The starting design is an 88-residue minibinder directed at a RidA family protein from Actinomadura sp., modelled with its first strand lying along a strand near the target's N-terminus and its first helix covering the junction. All structures and binding effects described here come from computation, and none has been measured.

Target sequence: MAAEIIRINPESLHETPGYHHITVAEAGRTAHLAGQCPLDRSGSLVGPGSIEAQVDQVVENALAALAAVEARPQDVVRSVIYVRSDDREDLSTAWSRLTASDLGPAFTSASTLLGVAQLGFPGQLVEVDLTAALPG

Starting design: RESLYEVARRVIAAARELEPELFDDDEDSAFSVYQISLRAKLGPDGRVKEASVTVKYFDRDRGSNGRVTFYFALDEDGNLNLVDIVRD

In silico complex, binder last:
Amino acid sequence: MAAEIIRINPESLHETPGYHHITVAEAGRTAHLAGQCPLDRSGSLVGPGSIEAQVDQVVENALAALAAVEARPQDVVRSVIYVRSDDREDLSTAWSRLTASDLGPAFTSASTLLGVAQLGFPGQLVEVDLTAALPG
Amino acid sequence: RESLYEVARRVIAAARELEPELFDDDEDSAFSVYQISLRAKLGPDGRVKEASVTVKYFDRDRGSNGRVTFYFALDEDGNLNLVDIVRD
Repeated sequence: MAAEIIRINPESLHETPGYHHITVAEAGRTAHLAGQCPLDRSGSLVGPGSIEAQVDQVVENALAALAAVEARPQDVVRSVIYVRSDDREDLSTAWSRLTASDLGPAFTSASTLLGVAQLGFPGQLVEVDLTAALPG
Repeated sequence: RESLYEVARRVIAAARELEPELFDDDEDSAFSVYQISLRAKLGPDGRVKEASVTVKYFDRDRGSNGRVTFYFALDEDGNLNLVDIVRD
């Protein structure tokens, strides 16, 4: 039985570009993914200097992590997207690439998009933190 | 007082009763629901006055996505009244 997840936008809150203000899941098992980084299996950075290339690697890694616990992108209840930049255009680029990808349904959940001064790996421009509700 | 989540569950249940085939999850079902979204309007007293649920699905017979939105109003006693169903 798939976990029942309800996405809610109260009309008293602003219109959202694809995400929802609230995601509610019934009590049950929750998968908390570590922030997914644009590293390949060997730990090497993929796509130096390119937000879009780094997003593509993060998407691949996030899909693999979700699949490992038998979760689908639509089972994600919370997402946080970190972009190393003080330029809103870079945030927009990351959001657009993420939402257009196979991971896109994850970003219909309660979502946060932030520009940050640094991320943990050298050259890292993007990190995505996901929480998923698992079926009981 | 009924919470927003409790209203959402009642609204979804009402939609399921109106179109049970849409929510059938068998392998050979005509539809595969992949997202259920609620919008809600609260009155000045903090109670839900209007709610709509949008159901996004894959139509297996057509090979394409679809969506249907059920619009409800809640009366002063909290009863759900269907207002409209919109497909696109």

Binder residues Ile36, Leu38 and Ala40 form backbone hydrogen bonds with target Arg7, Asn9 and Glu11. Between them, binder Gln35 hydrogen-bonds to target Thr108, Ser37 hydrogen-bonds to target His20, and Arg39 forms a salt bridge with target Glu15. On the binder's helix, Tyr5, Ala8 and Ile12 surround target Ile6, Leu4 rests on target Ile8, and Arg9 pairs with target Glu26. Each new design is made from the best so far, the working design, and compared with it.

The combination of Y5F, Q35R, S37A and R39S is predicted to impair binding. The complex cannot be placed reliably, so the new contacts are unknown. Ala37 lacks the hydroxyl that bonded to target His20, Ser39 has no charge to offer target Glu15, and Arg35 brings a positive charge near target Arg7. Any of these, or the hydroxyl lost at binder position 5, could contribute.

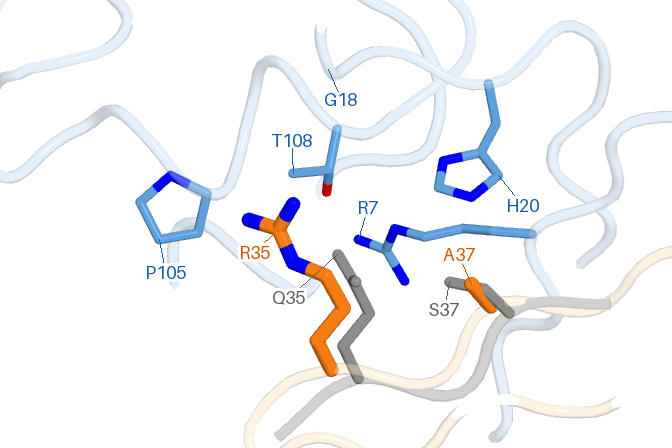
Q35R and S37A laid onto the earlier pose near target Arg7, His20 and Thr108, with old side chains in gray, new ones in orange and target residues in blue. Throughout, dashed lines are the polar contacts of just the one model drawn; the text counts only contacts that most of the models share.

With L4M and V53L, predicted binding is improved. Binder Leu4 lay against target Ile8, whereas the longer, more flexible Met4 reaches target Pro10. Position 53, on the binder's second strand, has no lasting contact with the target in either form, but it could act through the fold, so the gain belongs to the pair. Both swaps enter the working design.

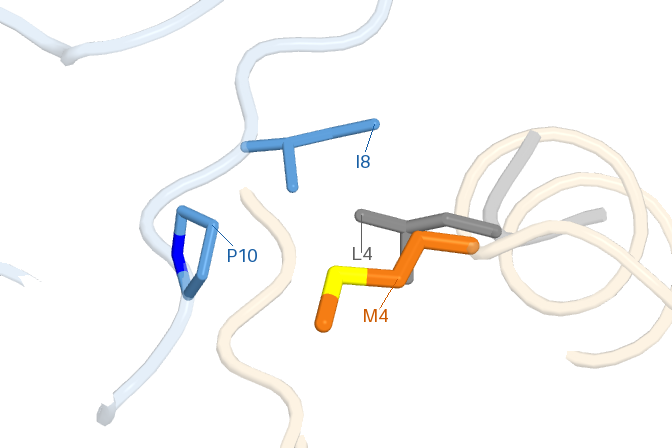
L4M with target Ile8 and Pro10.

M4Q together with K41L is predicted to destabilize the complex. No dependable pose emerges. Glutamine puts a polar amide where binder Met4 met the nonpolar ring of target Pro10, and leucine removes the positive charge that binder Lys41 held beside target Glu11. Both are plausible costs, and the working design stands.

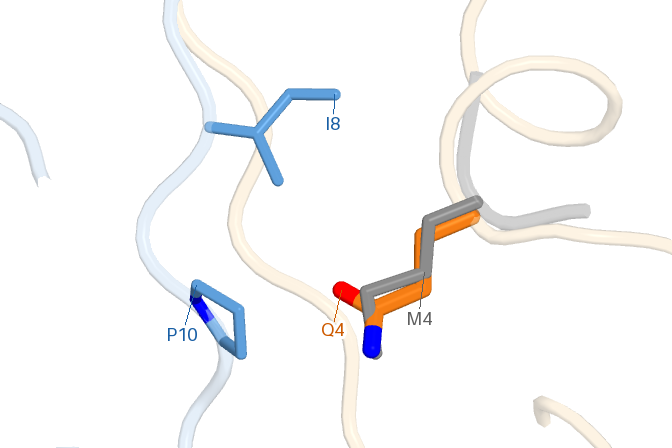
M4Q with target Ile8 and Pro10.

Predicted binding is essentially unchanged by M4L and Q35Y. The restored Leu4 touches both Ile8 and Pro10 of the target. Binder Tyr35 gives up the hydrogen bond to target Thr108 but lies against Arg7, His20 and Thr108, while binder Arg16 and Ile36 pick up a salt bridge and packing, respectively, with target Glu4. Broader contact may offset the lost bond. Neither swap is kept.

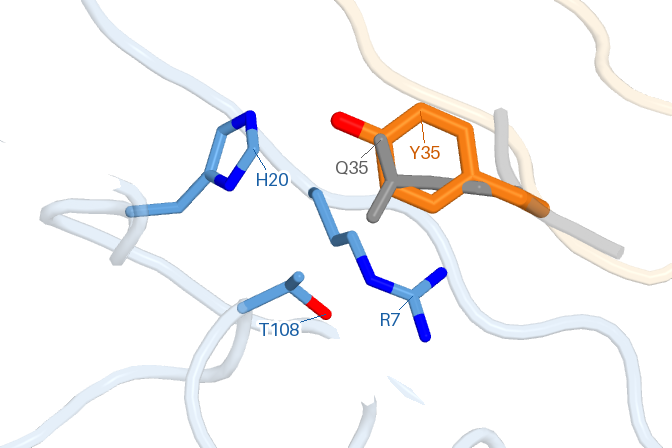
Q35Y with target Arg7, His20 and Thr108.

A design carrying M4L, D25E, L38F and R60Y is predicted to impair binding. Binder Leu4 now only grazes target Pro10, and Glu25, in a loop, largely loses the contact that Asp25 made with target Met1. Phe38 preserves the backbone bonds and the packing on target Ile8, position 60 stays away from the interface, and binder Arg39 gains contact with target Asn9. The looser packing at positions 4 and 25 may account for the decline, although no swap is isolated.

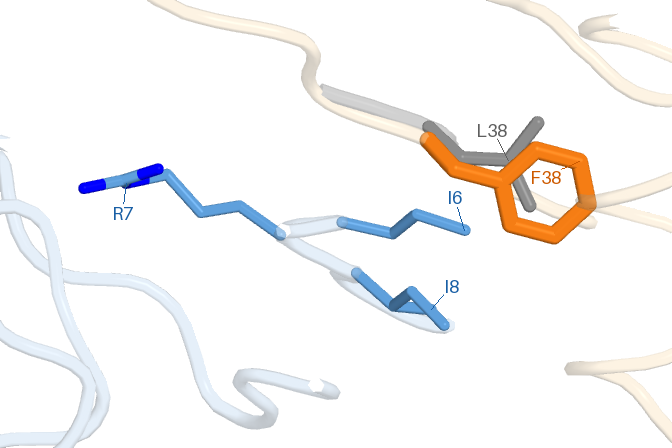
L38F with target Ile6, Arg7 and Ile8.

I12R and I36P are predicted to destabilize the complex strongly, and the binder's placement becomes uncertain. Proline has no backbone amide hydrogen and fits poorly in a strand, so it probably disrupts the pairing of binder position 36 with target Arg7. Arg12 also substitutes a charged side chain for the hydrocarbon that covered target Ile6.

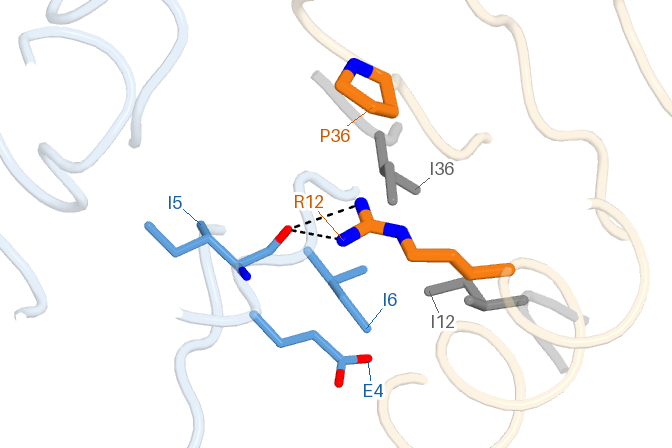
I12R and I36P with target Glu4, Ile5 and Ile6.

The pair A8G and I36Y is predicted to improve binding greatly. Binder Tyr36 keeps the backbone bond to target Arg7 and adds packing against target Glu4. Gly8 has little contact with target Ile6, but binder Met4 now reaches target Ile8. One reading is that removing the methyl group lets the helix settle differently, or makes room for the aromatic ring, enough to outweigh glycine's usual cost in a helix. The swaps are not tested separately, and both are carried forward.

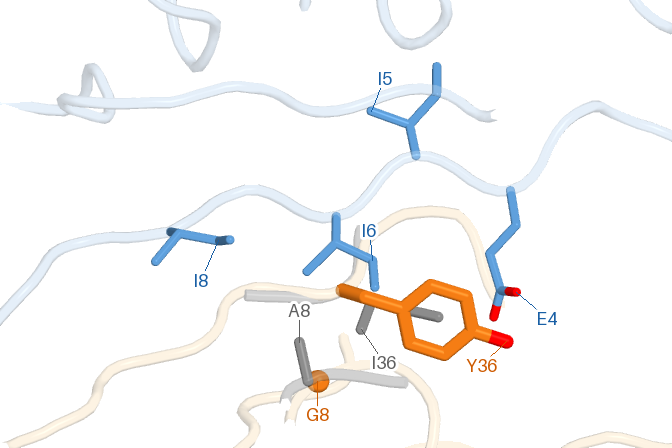
I36Y and A8G with target Glu4, Ile5, Ile6 and Ile8.

Predicted binding falls sharply with I12M, Y36H, L38G and A40Y. The structure is too uncertain to read contacts from. Three of these swaps lie at the binder positions that pair with the target's backbone. Gly38 loses the side chain that packed on target Ile8 and makes the strand more flexible, His36 is smaller than the tyrosine that met target Glu4, and Tyr40 adds considerable bulk. Met12 also alters the cover over target Ile6.

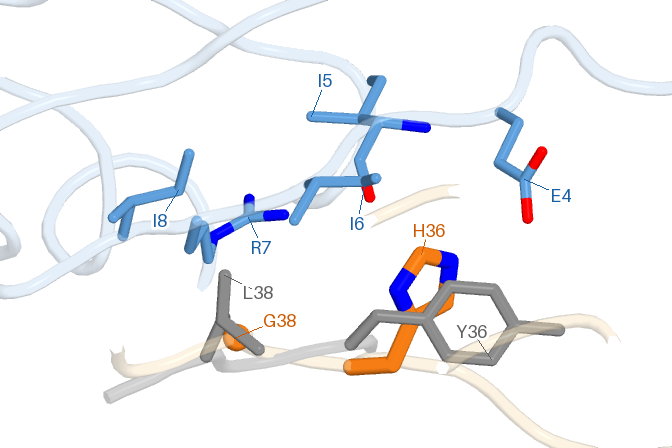
Y36H and L38G laid onto the earlier pose near target Glu4, Ile6, Arg7 and Ile8.

R9Q, Y34R, L38R and A40I are together predicted to impair binding severely. The binder again has no well-defined position. Gln9 cannot form the salt bridge with target Glu26, and Arg38 introduces a charge where leucine met the hydrophobic target Ile8. Ile40 may crowd the end of the paired strands, while binder Tyr34 had only a marginal contact with target Gln74 to lose.

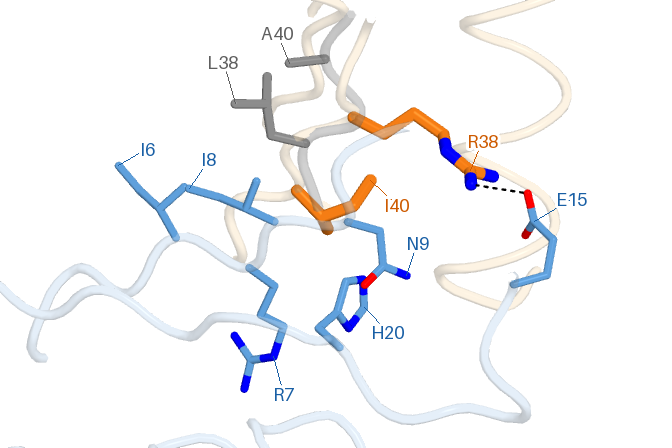
L38R and A40I with target Ile6, Arg7, Ile8, Asn9, Glu15 and His20.

With R9Q and S37T, predicted binding is much reduced. Binder Thr37 retains the hydrogen bond to target His20 and also packs against it. Gln9, in contrast, only brushes target Ile6 and Glu26, so the salt bridge is gone, and binder Met4 loses its contact with target Ile8. The contacts point to a loosened helix as the likelier cause, though a cost from threonine's branching is not excluded.

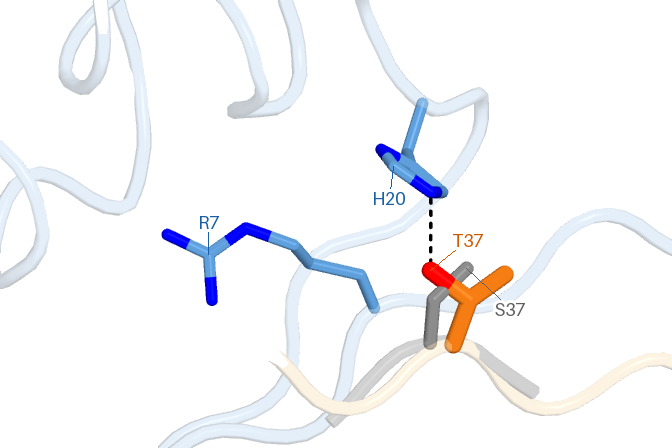
S37T with target Arg7 and His20.

The set Y5E, I12W, Q35R and S37V is predicted to destabilize the complex markedly. It yields no trustworthy binding arrangement. Binder Glu5 replaces the ring that covered target Ile6 and Val24 with a negative charge near target Glu26, and Trp12 may be too large for its place beside Ile6. On the binder's strand, Val37 has no hydroxyl for target His20, and Arg35 may be repelled by target Arg7.

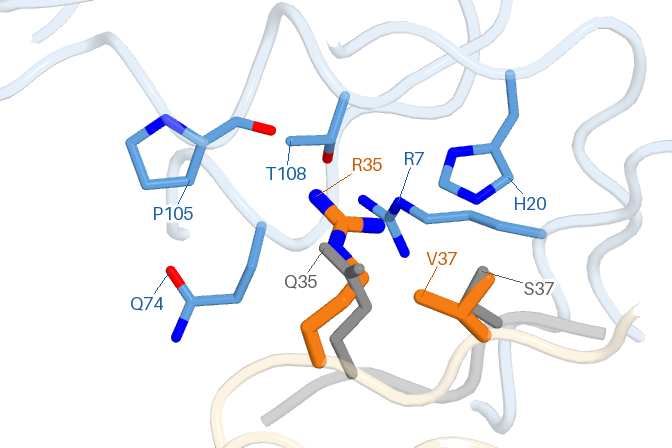
Q35R and S37V laid onto the earlier pose near target Arg7, His20 and Thr108.

V11A, D26S, Y34E and S64V are predicted to improve binding. Binder positions 11, 26 and 64 make no persistent contact with the target before or after, and Glu34, like Tyr34, just skims target Gln74. These contacts do not explain the gain. An effect on the binder's own fold is possible, since alanine suits a helix at position 11 and valine suits a strand at position 64. All four swaps join the working design.

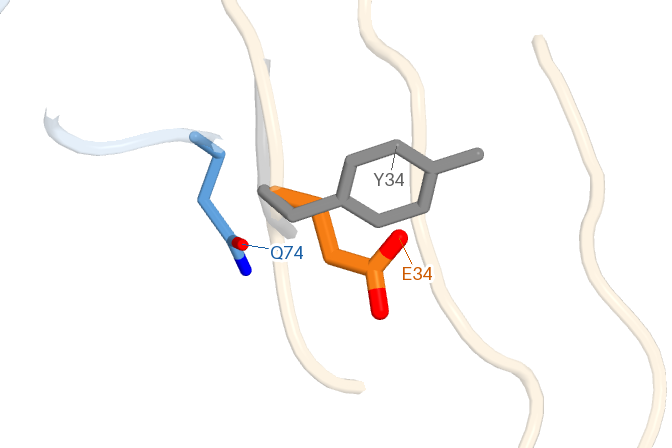
Y34E with target Gln74.

Y36S with A40K is predicted to weaken binding substantially, leaving the pose unresolved. In the working design, these binder positions hold the two ends of the strand pairing, Tyr36 with target Arg7 and Ala40 with target Asn9 and Glu11. Side chains can influence such backbone bonds indirectly: serine may leave a gap where the ring sat, and lysine may not fit the space that alanine occupied.

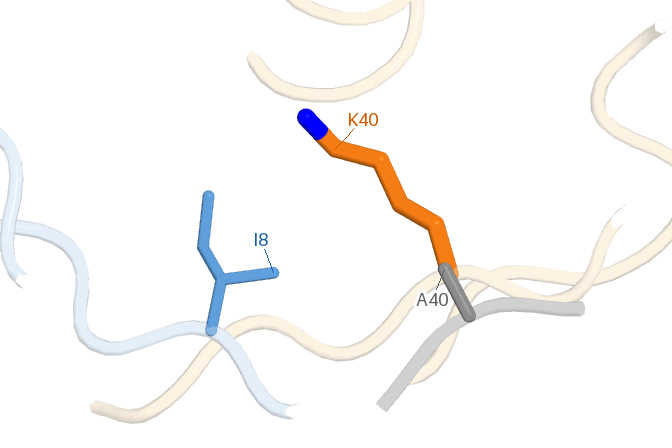
A40K laid onto the earlier pose near target Ile8.

Predicted binding is greatly reduced by R9K, I12G, Y36F and L38V. Much of the interface survives: binder Lys9 still pairs with target Glu26, Phe36 and Val38 keep their backbone bonds, and Val38 packs on target Ile6 and Ile8. However, Gly12 no longer reaches Ile6, and binder Ala40 loses its bond to target Asn9. The missing isoleucine, together with another glycine in the helix, is a likely contributor.

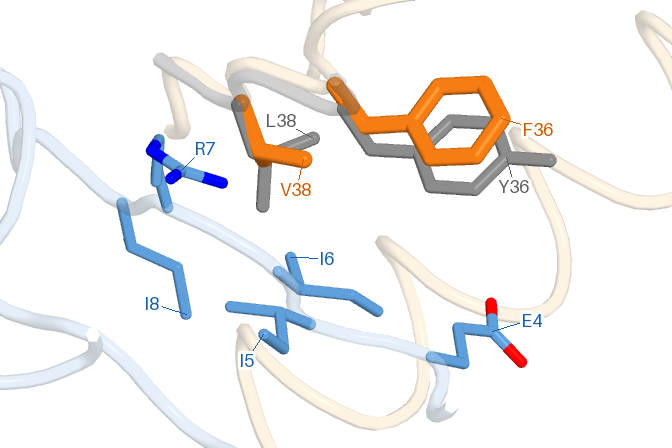
L38V and Y36F with target Glu4, Ile6, Arg7 and Ile8.

The swaps Y5R and G8R are predicted to destabilize the complex to a large degree. No credible docking results. By this stage binder Tyr5 both covers target Ile6 and Val24 and hydrogen-bonds to target Glu26. Arginine could engage the glutamate but is a poor substitute on the hydrophobic patch, and Arg8 puts a long, charged side chain into what is probably a tight space beside Ile6.

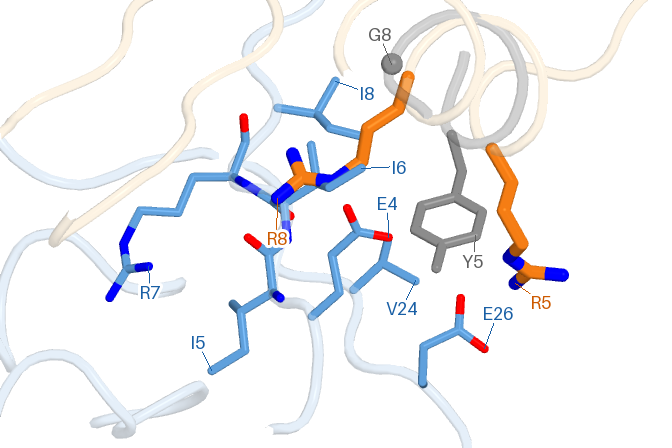
Y5R and G8R laid onto the earlier pose near target Ile6, Ile8, Val24 and Glu26.

S29A and A30P leave predicted binding about the same. Both lie in the binder loop preceding the first strand and stay clear of the target before and after, which may explain why proline is tolerated here. The working design is retained.

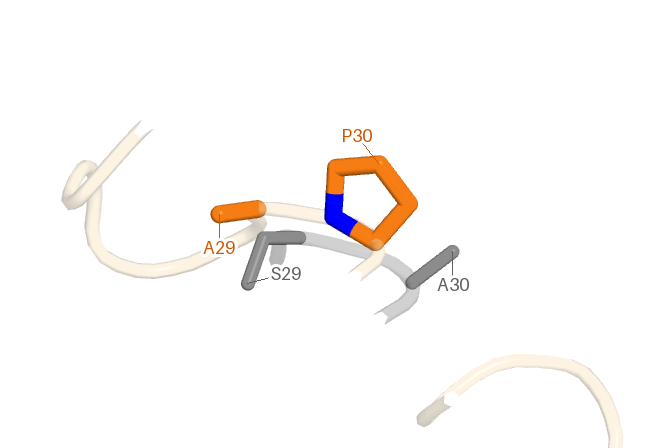
S29A and A30P, with no target residue close enough to be drawn.

I12R combined with Q35T is predicted to impair binding heavily. Binder Arg12 still touches target Ile6, and both it and binder Arg16 form salt bridges with target Glu4. The shorter Thr35 stays against target Arg7 but loses the hydrogen bond to Thr108, and binder Ala40 loses its bond to target Asn9. The new, probably exposed ion pairs appear not to compensate for those bonds and the replacement of isoleucine.

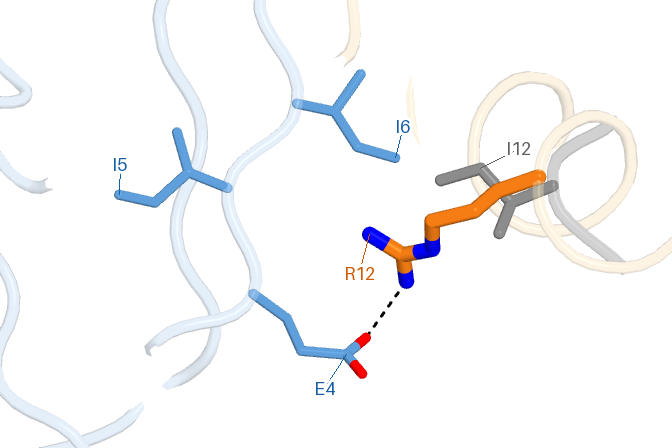
I12R with target Glu4, Ile5 and Ile6.

The best design overall carries L4M, A8G, V11A, D26S, Y34E, I36Y, V53L and S64V. Its predicted binding is much improved over the start, and its interface is modelled with confidence.

Final design: RESMYEVGRRAIAAARELEPELFDDSEDSAFSVEQYSLRAKLGPDGRVKEASLTVKYFDRDRGVNGRVTFYFALDEDGNLNLVDIVRD

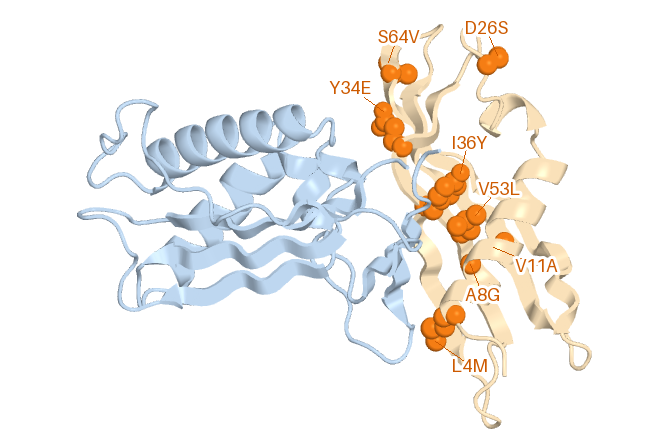
The final complex, with the target in pale blue, the binder in pale orange and side chains that differ from the start as orange spheres.

Every design changes several residues, so preferences at individual positions remain inferences. The predictions favor, first, an intact binder strand paired with target Arg7, Asn9 and Glu11, with tyrosine at position 36, leucine at 38 and a small alanine at 40. Second, they favor hydrophobic cover for target Ile6, Ile8, Pro10 and Val24, supplied by binder Met4 (or leucine), Tyr5 and Ile12, with position 8 kept very small. The largest gain comes from Gly8 and Tyr36 together. Third, they favor matched polar partners around this core: binder Arg9 for target Glu26, Arg39 for Glu15, Lys41 beside Glu11, a small hydroxyl at 37 for His20, and Gln35 for Thr108, although tyrosine at 35 appears tolerated. They disfavor proline or glycine in the paired strand, bulk at position 40, loss of the positive charge at 9, and charged side chains at 5, 8, 12 or 38, even where a new salt bridge forms.